Scientist: The target is the endoribonuclease YbeY, from Actinomycetota, and the most distinctive feature of its site is a histidine pair on one helix. A 76-residue minibinder sits against it. These are the starting sequences.
Target: MTIEVTNTSGRLVPSDEITSLLTFAMGQLNLNPECDLNVGFIDDDYMTQLHIKWMDEPGSTDVLSFPMDMPENEGDVVTLGDIMISPVFAADQARVAGHSAEDEIYILATHALLHIIGYDHADSAEERVMFALQEKIVENWKNK
Starting binder: MSKEEERELRREMRREARKIIAPLTLAKQAVRAYMEAGGPSEEARELLESVIAALSIAIDIYSDILFGPRGGKAYQ

In silico complex, binder last:
């Protein structure tokens, strides 16, 4: 098991589901299951600190991804990076979007993994591809 | 040092940084919860704000170890 989940947010989070989802997502994306990936559930104070320092943006946010290494060949074992999620911020986003806090967290974790491996949403074509893929992965994971 | 040894050392350093950041974060949260509950005197409150600032600096240093070597990029 190479997905490590930590929680210093002070909130209950779906750690086991996130480990299961990201393991599934890595398989769907043809990543070696031995690749290292870390997920941190953090409070809004630490998220604000990271957001300011690494994005030069004020305030908290729902997720930040920190890519490290990219596999050059299928089967390469690398350290993919870190995913940092604020469950408090995510819960507020979920309320606005009209779905559960857990569903928001699933989408955010998958979204961050796609960023780590090089997906982006700089234009509307990239956005459609990335968002369709992250929805498909979460939906397929929920259905088995 | 071989490339694989450097990679493993880097993985270990990142793991240790995460292990250190977590209790610092929890300490900050505990101090703030105590202050919000009205626990300290006004003089003690000023000192505890300095403790929070020191914890924030320590967290920043270890966050640099954790995230800094990749050219400082993050995505939202």
């Amino acid at each position: 098991m190479t997905i490590e989940v930590t929680n210093t947010s002070g909130r209950l989070v779906p750690s086991d589901e996130i480990t299961s989802l990201l393991t599934f997502a890595m398989g769907q994306l043809n990543l070696n299951p031995e690749c290292d990936l870390n997920v941190g559930f953090i409070d809004d104070d630490y998220m604000t600190q990271l957001h300011i320092k690494w994005m030069d943006e004020p305030g908290s946010t729902d997720v930040l991804s920190f890519p490290m290494d990219m596999p050059e060949n299928e089967g390469d074992v690398v350290t993919l990076g870190d995913i940092m999620i604020s469950p408090v911020f995510a819960a507020d986003q979920a309320r606005v979007a009209g779905h559960s806090a857990e569903d928001e967290i699933y989408i955010l974790a998958t979204h961050a993994l796609l960023h780590i491996i090089g997906y982006d949403h700089a234009d509307s074509a990239e956005e459609r591809v990335m968002f369709a893929l992250q929805e498909k992965i979460v939906e397929n994971w929920k259905n088995k | 040092m071989s490339k694989e040894e450097e990679r493993e050392l880097r993985r270990e350093m990142r793991r240790e940084a995460r292990k250190i950041i977590a209790p610092l974060t929890l300490a900050k949260q505990a101090v703030r919860a105590y202050m919000e509950a009205g626990g300290p005197s006004e003089e003690a409150r000023e000192l505890l704000e300095s403790v929070i600032a020191a914890l924030s600096i320590a967290i920043d240093i270890y966050s640099d170890i954790l995230f800094g070597p990749r050219g400082g990029k993050a995505y939202q």
How does the binder meet those histidines, H111 and H115?

Colleague: Through its C-terminal tail. The backbone of binder Q76 hydrogen-bonds to both, and binder Y75 lies against H115 while pairing backbone to backbone with target S65. Nearby, F67 on the binder's second helix fills a pocket of target L50, W54, F66, D82 and M84. The first helix carries many arginines facing target acids. All of this is modelled: a structure predictor supplies the complexes, and its scoring of the interface decides whether each change counts as better or worse.

Scientist: Start with E6K, near the beginning of helix 1. What does reversing that charge do?

Colleague: It leaves predicted binding about where it was, so the working design stays the starting one. Neither the binder's original glutamate nor the new lysine holds steady contact with the target, which probably explains the lack of effect.

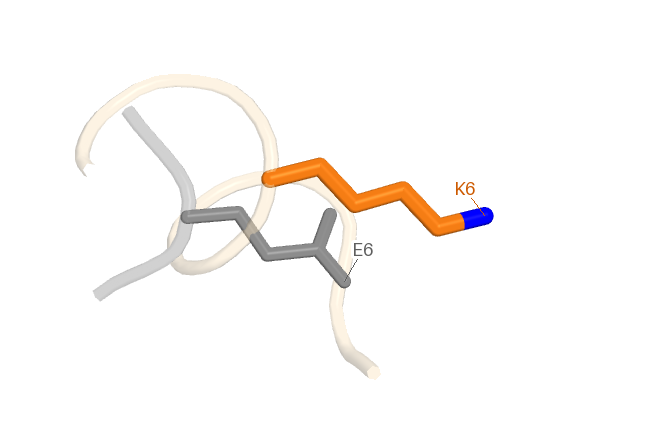
Close-up of E6K, with the old side chain gray and the new one orange; target residues are shown in blue in these views, but none is close enough to be drawn here. In every panel, a dashed line is a polar contact in that particular model; the text goes by what most predictions agree on, which may be fewer bonds.

Scientist: Next is the double mutant D64E/P69L, both on helix 2.

Colleague: No real change in the prediction, and the working design stands. D64 forms a salt bridge with target K53, and the longer glutamate keeps it, since it has the same charge. Position 69 touches nothing on the target as proline or as leucine.

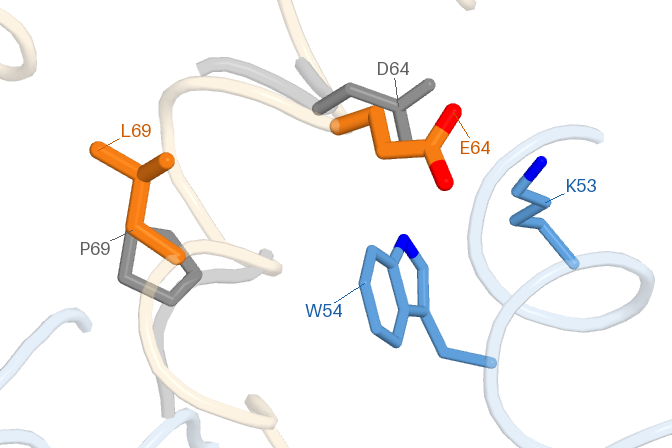
Close-up of D64E/P69L, with target residues K53 and W54 drawn.

Scientist: What about R14A, in the middle of helix 1? R14 reaches target M68 and forms a salt bridge with target D82.

Colleague: This mutant is predicted to strengthen binding, and it becomes the working design. A14 keeps only a slight contact with M68, and the bridge to D82 goes, though binder R18 still holds that aspartate. Meanwhile binder R11 gains contacts with target M68 and T79 and a salt bridge with D69. Perhaps the small alanine leaves R11 more room.

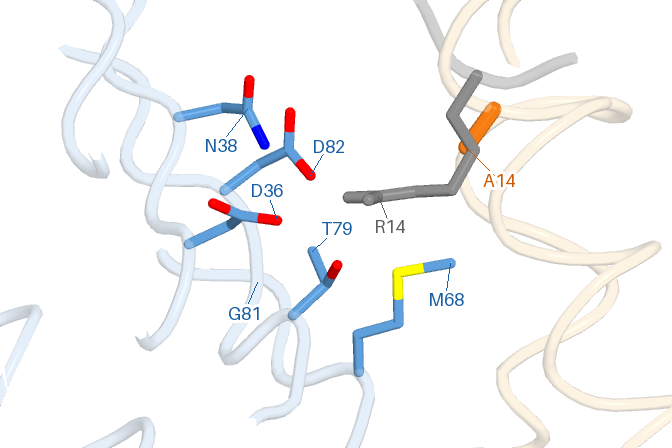
Close-up of R14A, with target residues D36, N38, M68, T79, G81 and D82 drawn.

Scientist: R11 now looks busy. What happens with R11K/P23A, again on helix 1?

Colleague: It comes out level, so R14A remains the working design. K11 gives up M68, T79 and D69 but bridges target D36 instead. Binder R7 loses its salt bridge with target E72, and R10 its contact with M68. Position 23 faces no target residue either way. Lysine keeps the positive charge, which may be enough here.

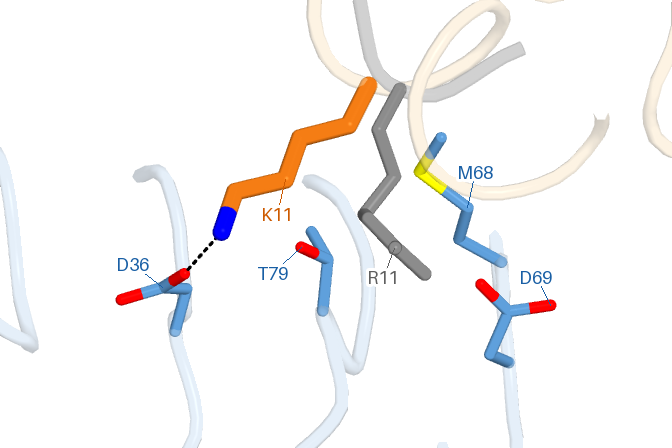
Close-up of R11K, with target residues D36, M68, D69 and T79 drawn.

Scientist: And R70G, in the loop after helix 2? That arginine touches target M68, bridges D82 and hydrogen-bonds to the backbone of F66.

Colleague: Predicted binding hardly moves, and the replacement is not carried forward. Glycine has no side chain, so all three contacts vanish. The arginine's contacts seem to be worth little on balance, perhaps because R18 also serves D82.

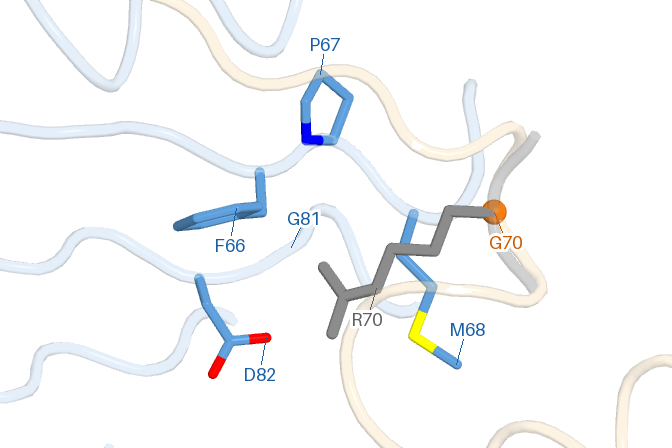
Close-up of R70G, with target residues F66, P67, M68, G81 and D82 drawn.

Scientist: D64E by itself, then, on the current background?

Colleague: Also a tie; the working design is unchanged. E64 keeps the salt bridge with target K53 and adds contact with K53 and W54. The conserved charge is the likely reason it is tolerated, and the extra contact brings no visible gain.

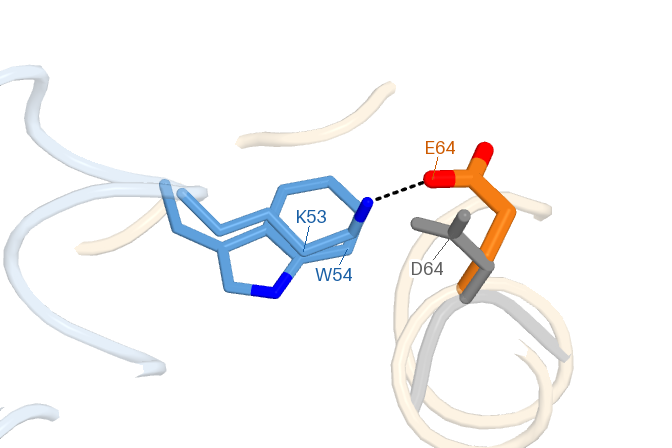
Close-up of D64E, with target residues K53 and W54 drawn.

Scientist: Does adding a second glutamate on helix 2, as L47E/D64E, alter that?

Colleague: Not measurably in the prediction, and nothing is carried forward. Position 47 has no target contact before or after. E64 again holds K53 and touches W54. Around it, binder S63 trades a hydrogen bond with target Y46 for one with W54, D60 touches K53, and Q76 reaches M55. These shifts appear to balance out.

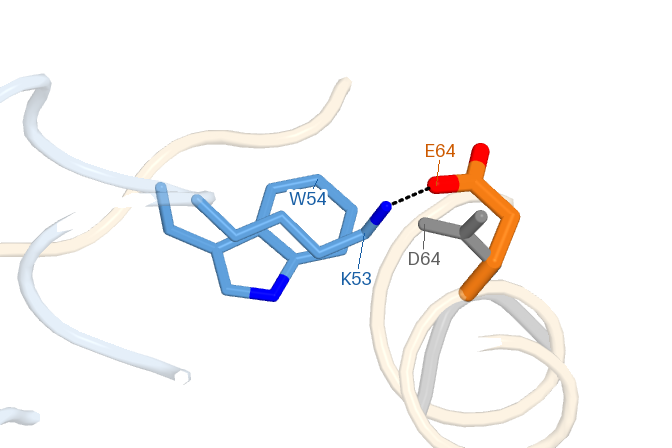
Close-up of D64E in the L47E/D64E mutant, with target residues K53 and W54 drawn.

Scientist: K73I puts a greasy side chain in the C-terminal loop, near target P67. Does it help?

Colleague: It ranks alongside the working design, which stays. K73 only grazes P67, while I73 rests against it properly. Two nonpolar groups suit each other, but one such contact seems too little to register.

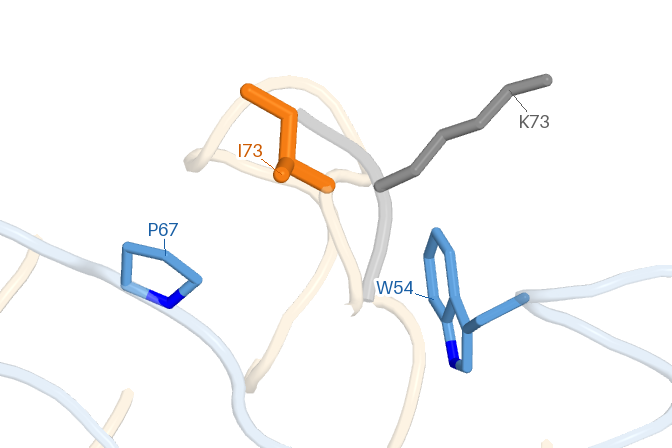
Close-up of K73I, with target residues W54 and P67 drawn.

Scientist: A22Q/L66W enlarges one side chain on each helix. How does that fare?

Colleague: About even, so the working design holds. Q22 gains a hydrogen bond to target T6 and touches T6 and T8, where A22 only brushed T8. W66 hydrogen-bonds to D82 and covers M84, where L66 hardly met D82. Binder K3 and R18 also pick up salt bridges, with target E72 and E4. Against that, R11 loses M68 and D69, and F67 loses M84. The losses may cancel the gains.

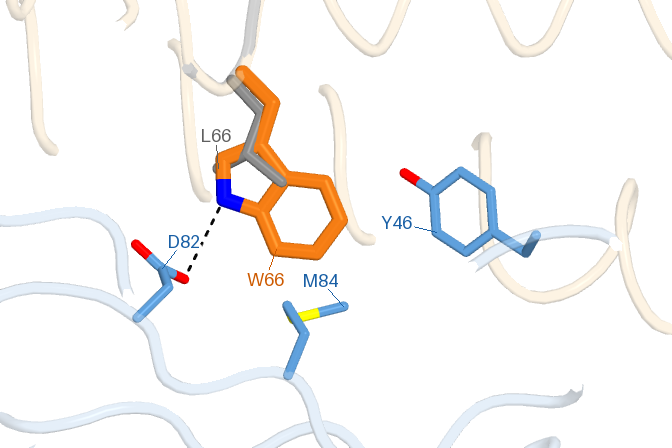
Close-up of L66W, with target residues Y46, D82 and M84 drawn.

Scientist: Now P40S/D64E. P40 sits in the loop joining the helices.

Colleague: This one is predicted to weaken binding, and it is dropped. The contacts don't explain it: position 40 meets no target residue in either form, and E64 keeps K53 and adds W54. Because D64E alone is neutral on this same background, suspicion falls on P40S. Serine is more flexible than proline, so the loop may be less well held, but that is a guess.

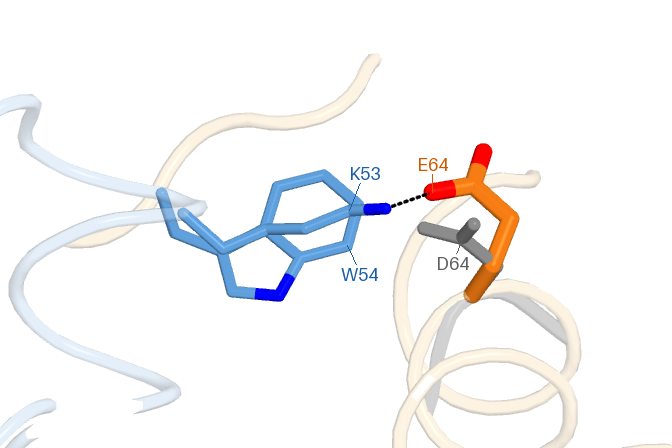
Close-up of D64E in the P40S/D64E mutant, with target residues K53 and W54 drawn.

Scientist: R32H, at the far end of helix 1, where the arginine bridges target D45?

Colleague: No clear difference, and the working design stays put. H32 has no steady contact with the target. Binder K28 still bridges D45, which may be why the loss costs so little.

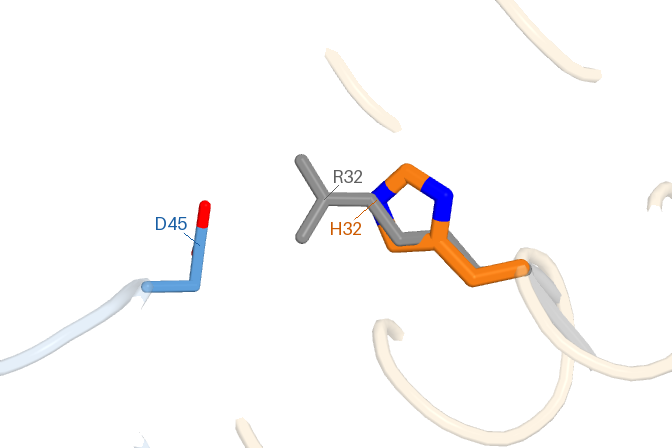
Close-up of R32H, with target residue D45 drawn.

Scientist: D60T removes a negative charge from helix 2, facing target K53.

Colleague: The prediction calls it a draw, so D60 is kept. T60 swaps the K53 salt bridge for a hydrogen bond with target Q49, and R11 loses its bridge to D69. Binder D64 still pairs with K53, so that lysine probably isn't left wanting.

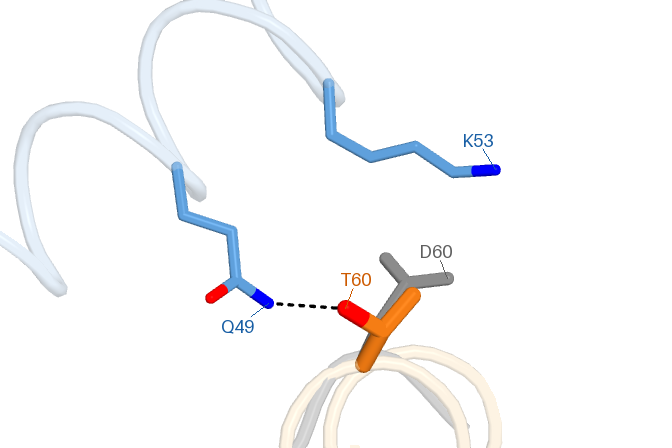
Close-up of D60T, with target residues Q49 and K53 drawn.

Scientist: And L26F, on helix 1 against target T8?

Colleague: Binding is predicted to stay much the same, and L26 remains. F26 still covers T8, as one nonpolar side chain replacing another might. R11 moves from M68 and D69 to a salt bridge with D36.

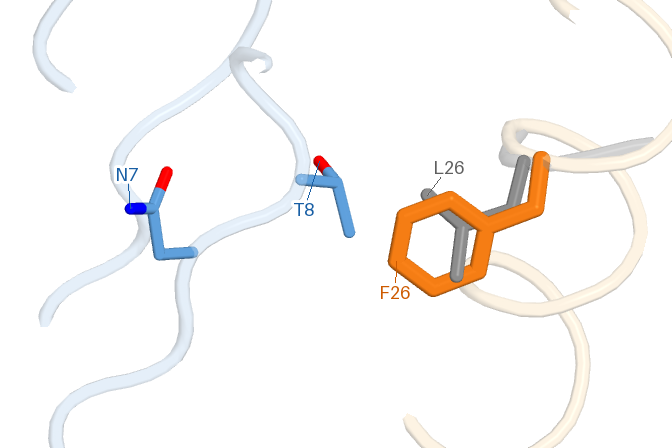
Close-up of L26F, with target residues N7 and T8 drawn.

Scientist: P69L/R70G pairs two replacements at the end of helix 2. What does the prediction say?

Colleague: It comes out ahead, and becomes the working design on top of R14A. L69 now rests on target M68, a natural match of nonpolar side chains, while G70 only skims P67 and M68 and drops the arginine's bonds to F66 and D82. On helix 1, K3 bridges E72, R7 touches V78, and R11 turns from M68, D69 and T79 to D36. R70G alone is neutral, so the leucine may matter, but P69L alone is untested and the credit belongs to the pair.

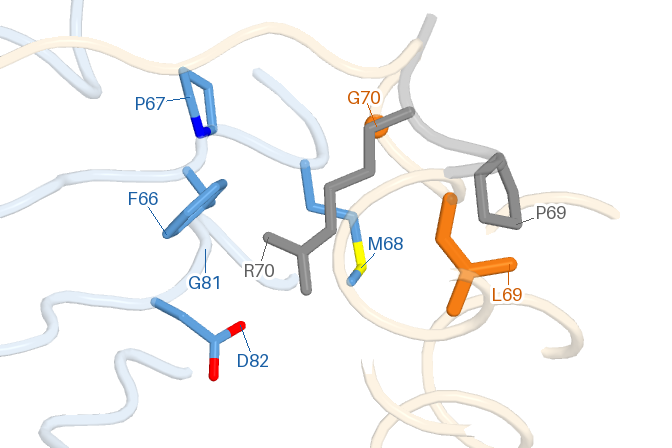
Close-up of P69L/R70G, with target residues F66, P67, M68, G81 and D82 drawn.

Scientist: Position 32 again, with an aromatic ring this time: R32Y?

Colleague: Level once more, with no update. Like the histidine, Y32 loses target D45 and finds no steady partner. K28 still covers that aspartate, so the same explanation fits.

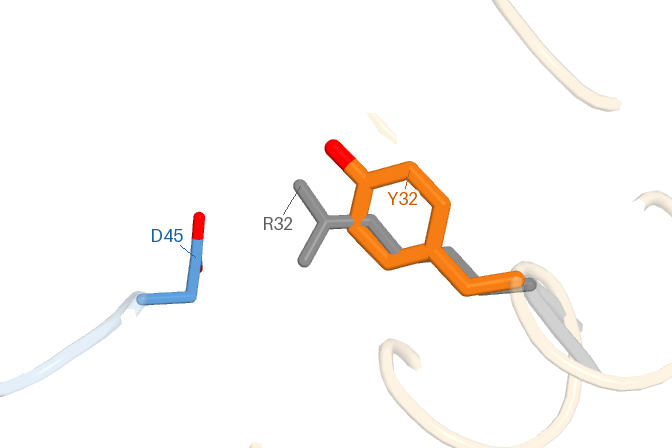
Close-up of R32Y, with target residue D45 drawn.

Scientist: I21F/L26H changes two helix 1 residues, one over target Y46 and one over T8.

Colleague: It falls far behind in the prediction, and is rejected. F21 keeps Y46 and adds M84, and H26 still touches T8. But binder K28 loses its bridge to D45, and Q29 loses its hydrogen bonds to D43 and the T8 backbone. Those losses may account for the drop. Histidine is more polar than leucine or the tolerated phenylalanine, yet the two replacements aren't separated, so neither can be blamed.

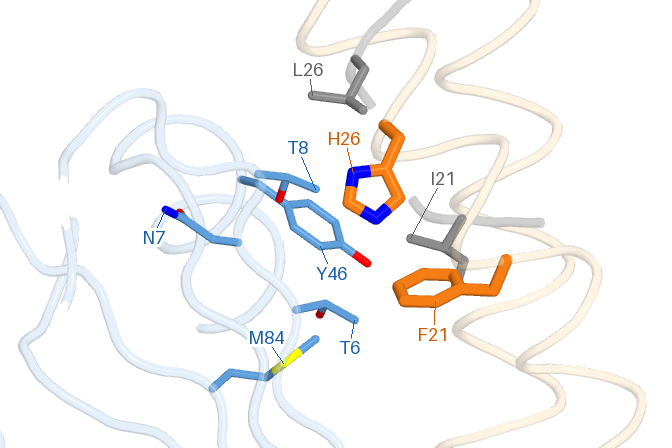
Close-up of I21F/L26H, with target residues T6, N7, T8, Y46 and M84 drawn.

Scientist: R11E reverses the charge at a position facing target acids. What then?

Colleague: Surprisingly, predicted binding is about equal, and R11 stays. E11 gives up D36 and sits near D69, another negative charge, which should be unfavorable. It does hydrogen-bond to target T79, side chain and backbone, which may compensate. R7 also loses E72, and L69 loses M68.

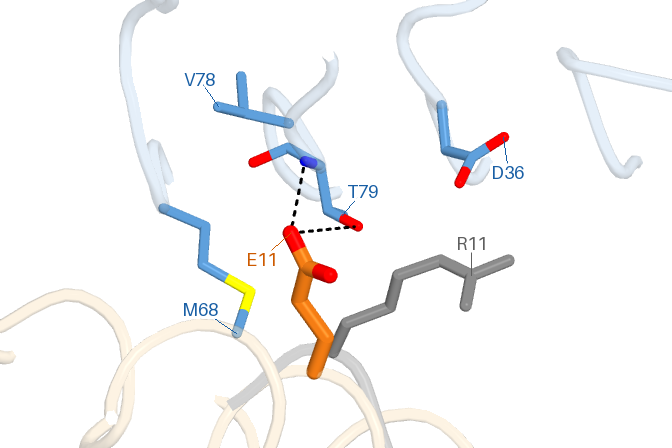
Close-up of R11E, with target residues D36, M68, V78 and T79 drawn.

Scientist: So where does the working design end up?

Colleague: With R14A/P69L/R70G, the best overall, predicted to bind far more strongly than the start.
Final binder: MSKEEERELRREMAREARKIIAPLTLAKQAVRAYMEAGGPSEEARELLESVIAALSIAIDIYSDILFGLGGGKAYQ

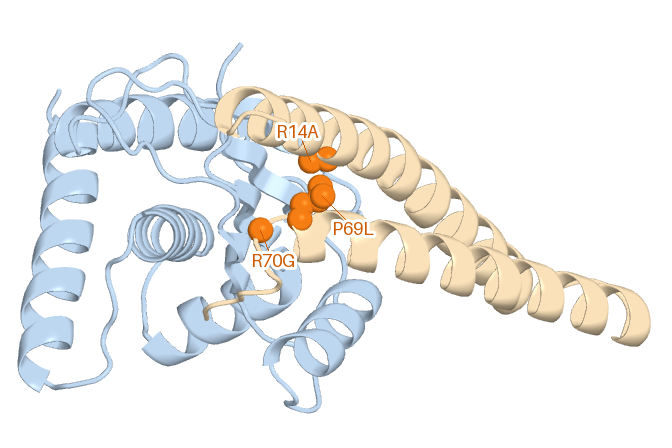
The whole final complex, target pale blue and binder pale orange, with the side chains that differ from the start as orange spheres.

Scientist: What does this target want from a binder, then?

Colleague: The predictions favor a small residue at binder position 14, and leucine at 69 together with glycine at 70, beside target M68. In the model, the core is nonpolar: F67 in its pocket, I21 on Y46, L26 on T8, and the tail of Y75 and Q76 along S65 and the histidines. F67 and the tail are never varied, so their importance is inferred from contacts alone. Position 26 accepts leucine or phenylalanine; avoid the I21F/L26H pair, whichever half is at fault.

Scientist: And the charges?

Colleague: Basic residues on helix 1 suit the target's acids, D36, D45, D69, E72 and D82, but single bridges look replaceable: positions 11 and 32 tolerate losing theirs. On helix 2, an acid at 64 suits K53, as aspartate or glutamate, while 60 can be neutral. Keep P40 in the loop, since the one mutant that loses it is predicted to be weaker, even though no contact shows why.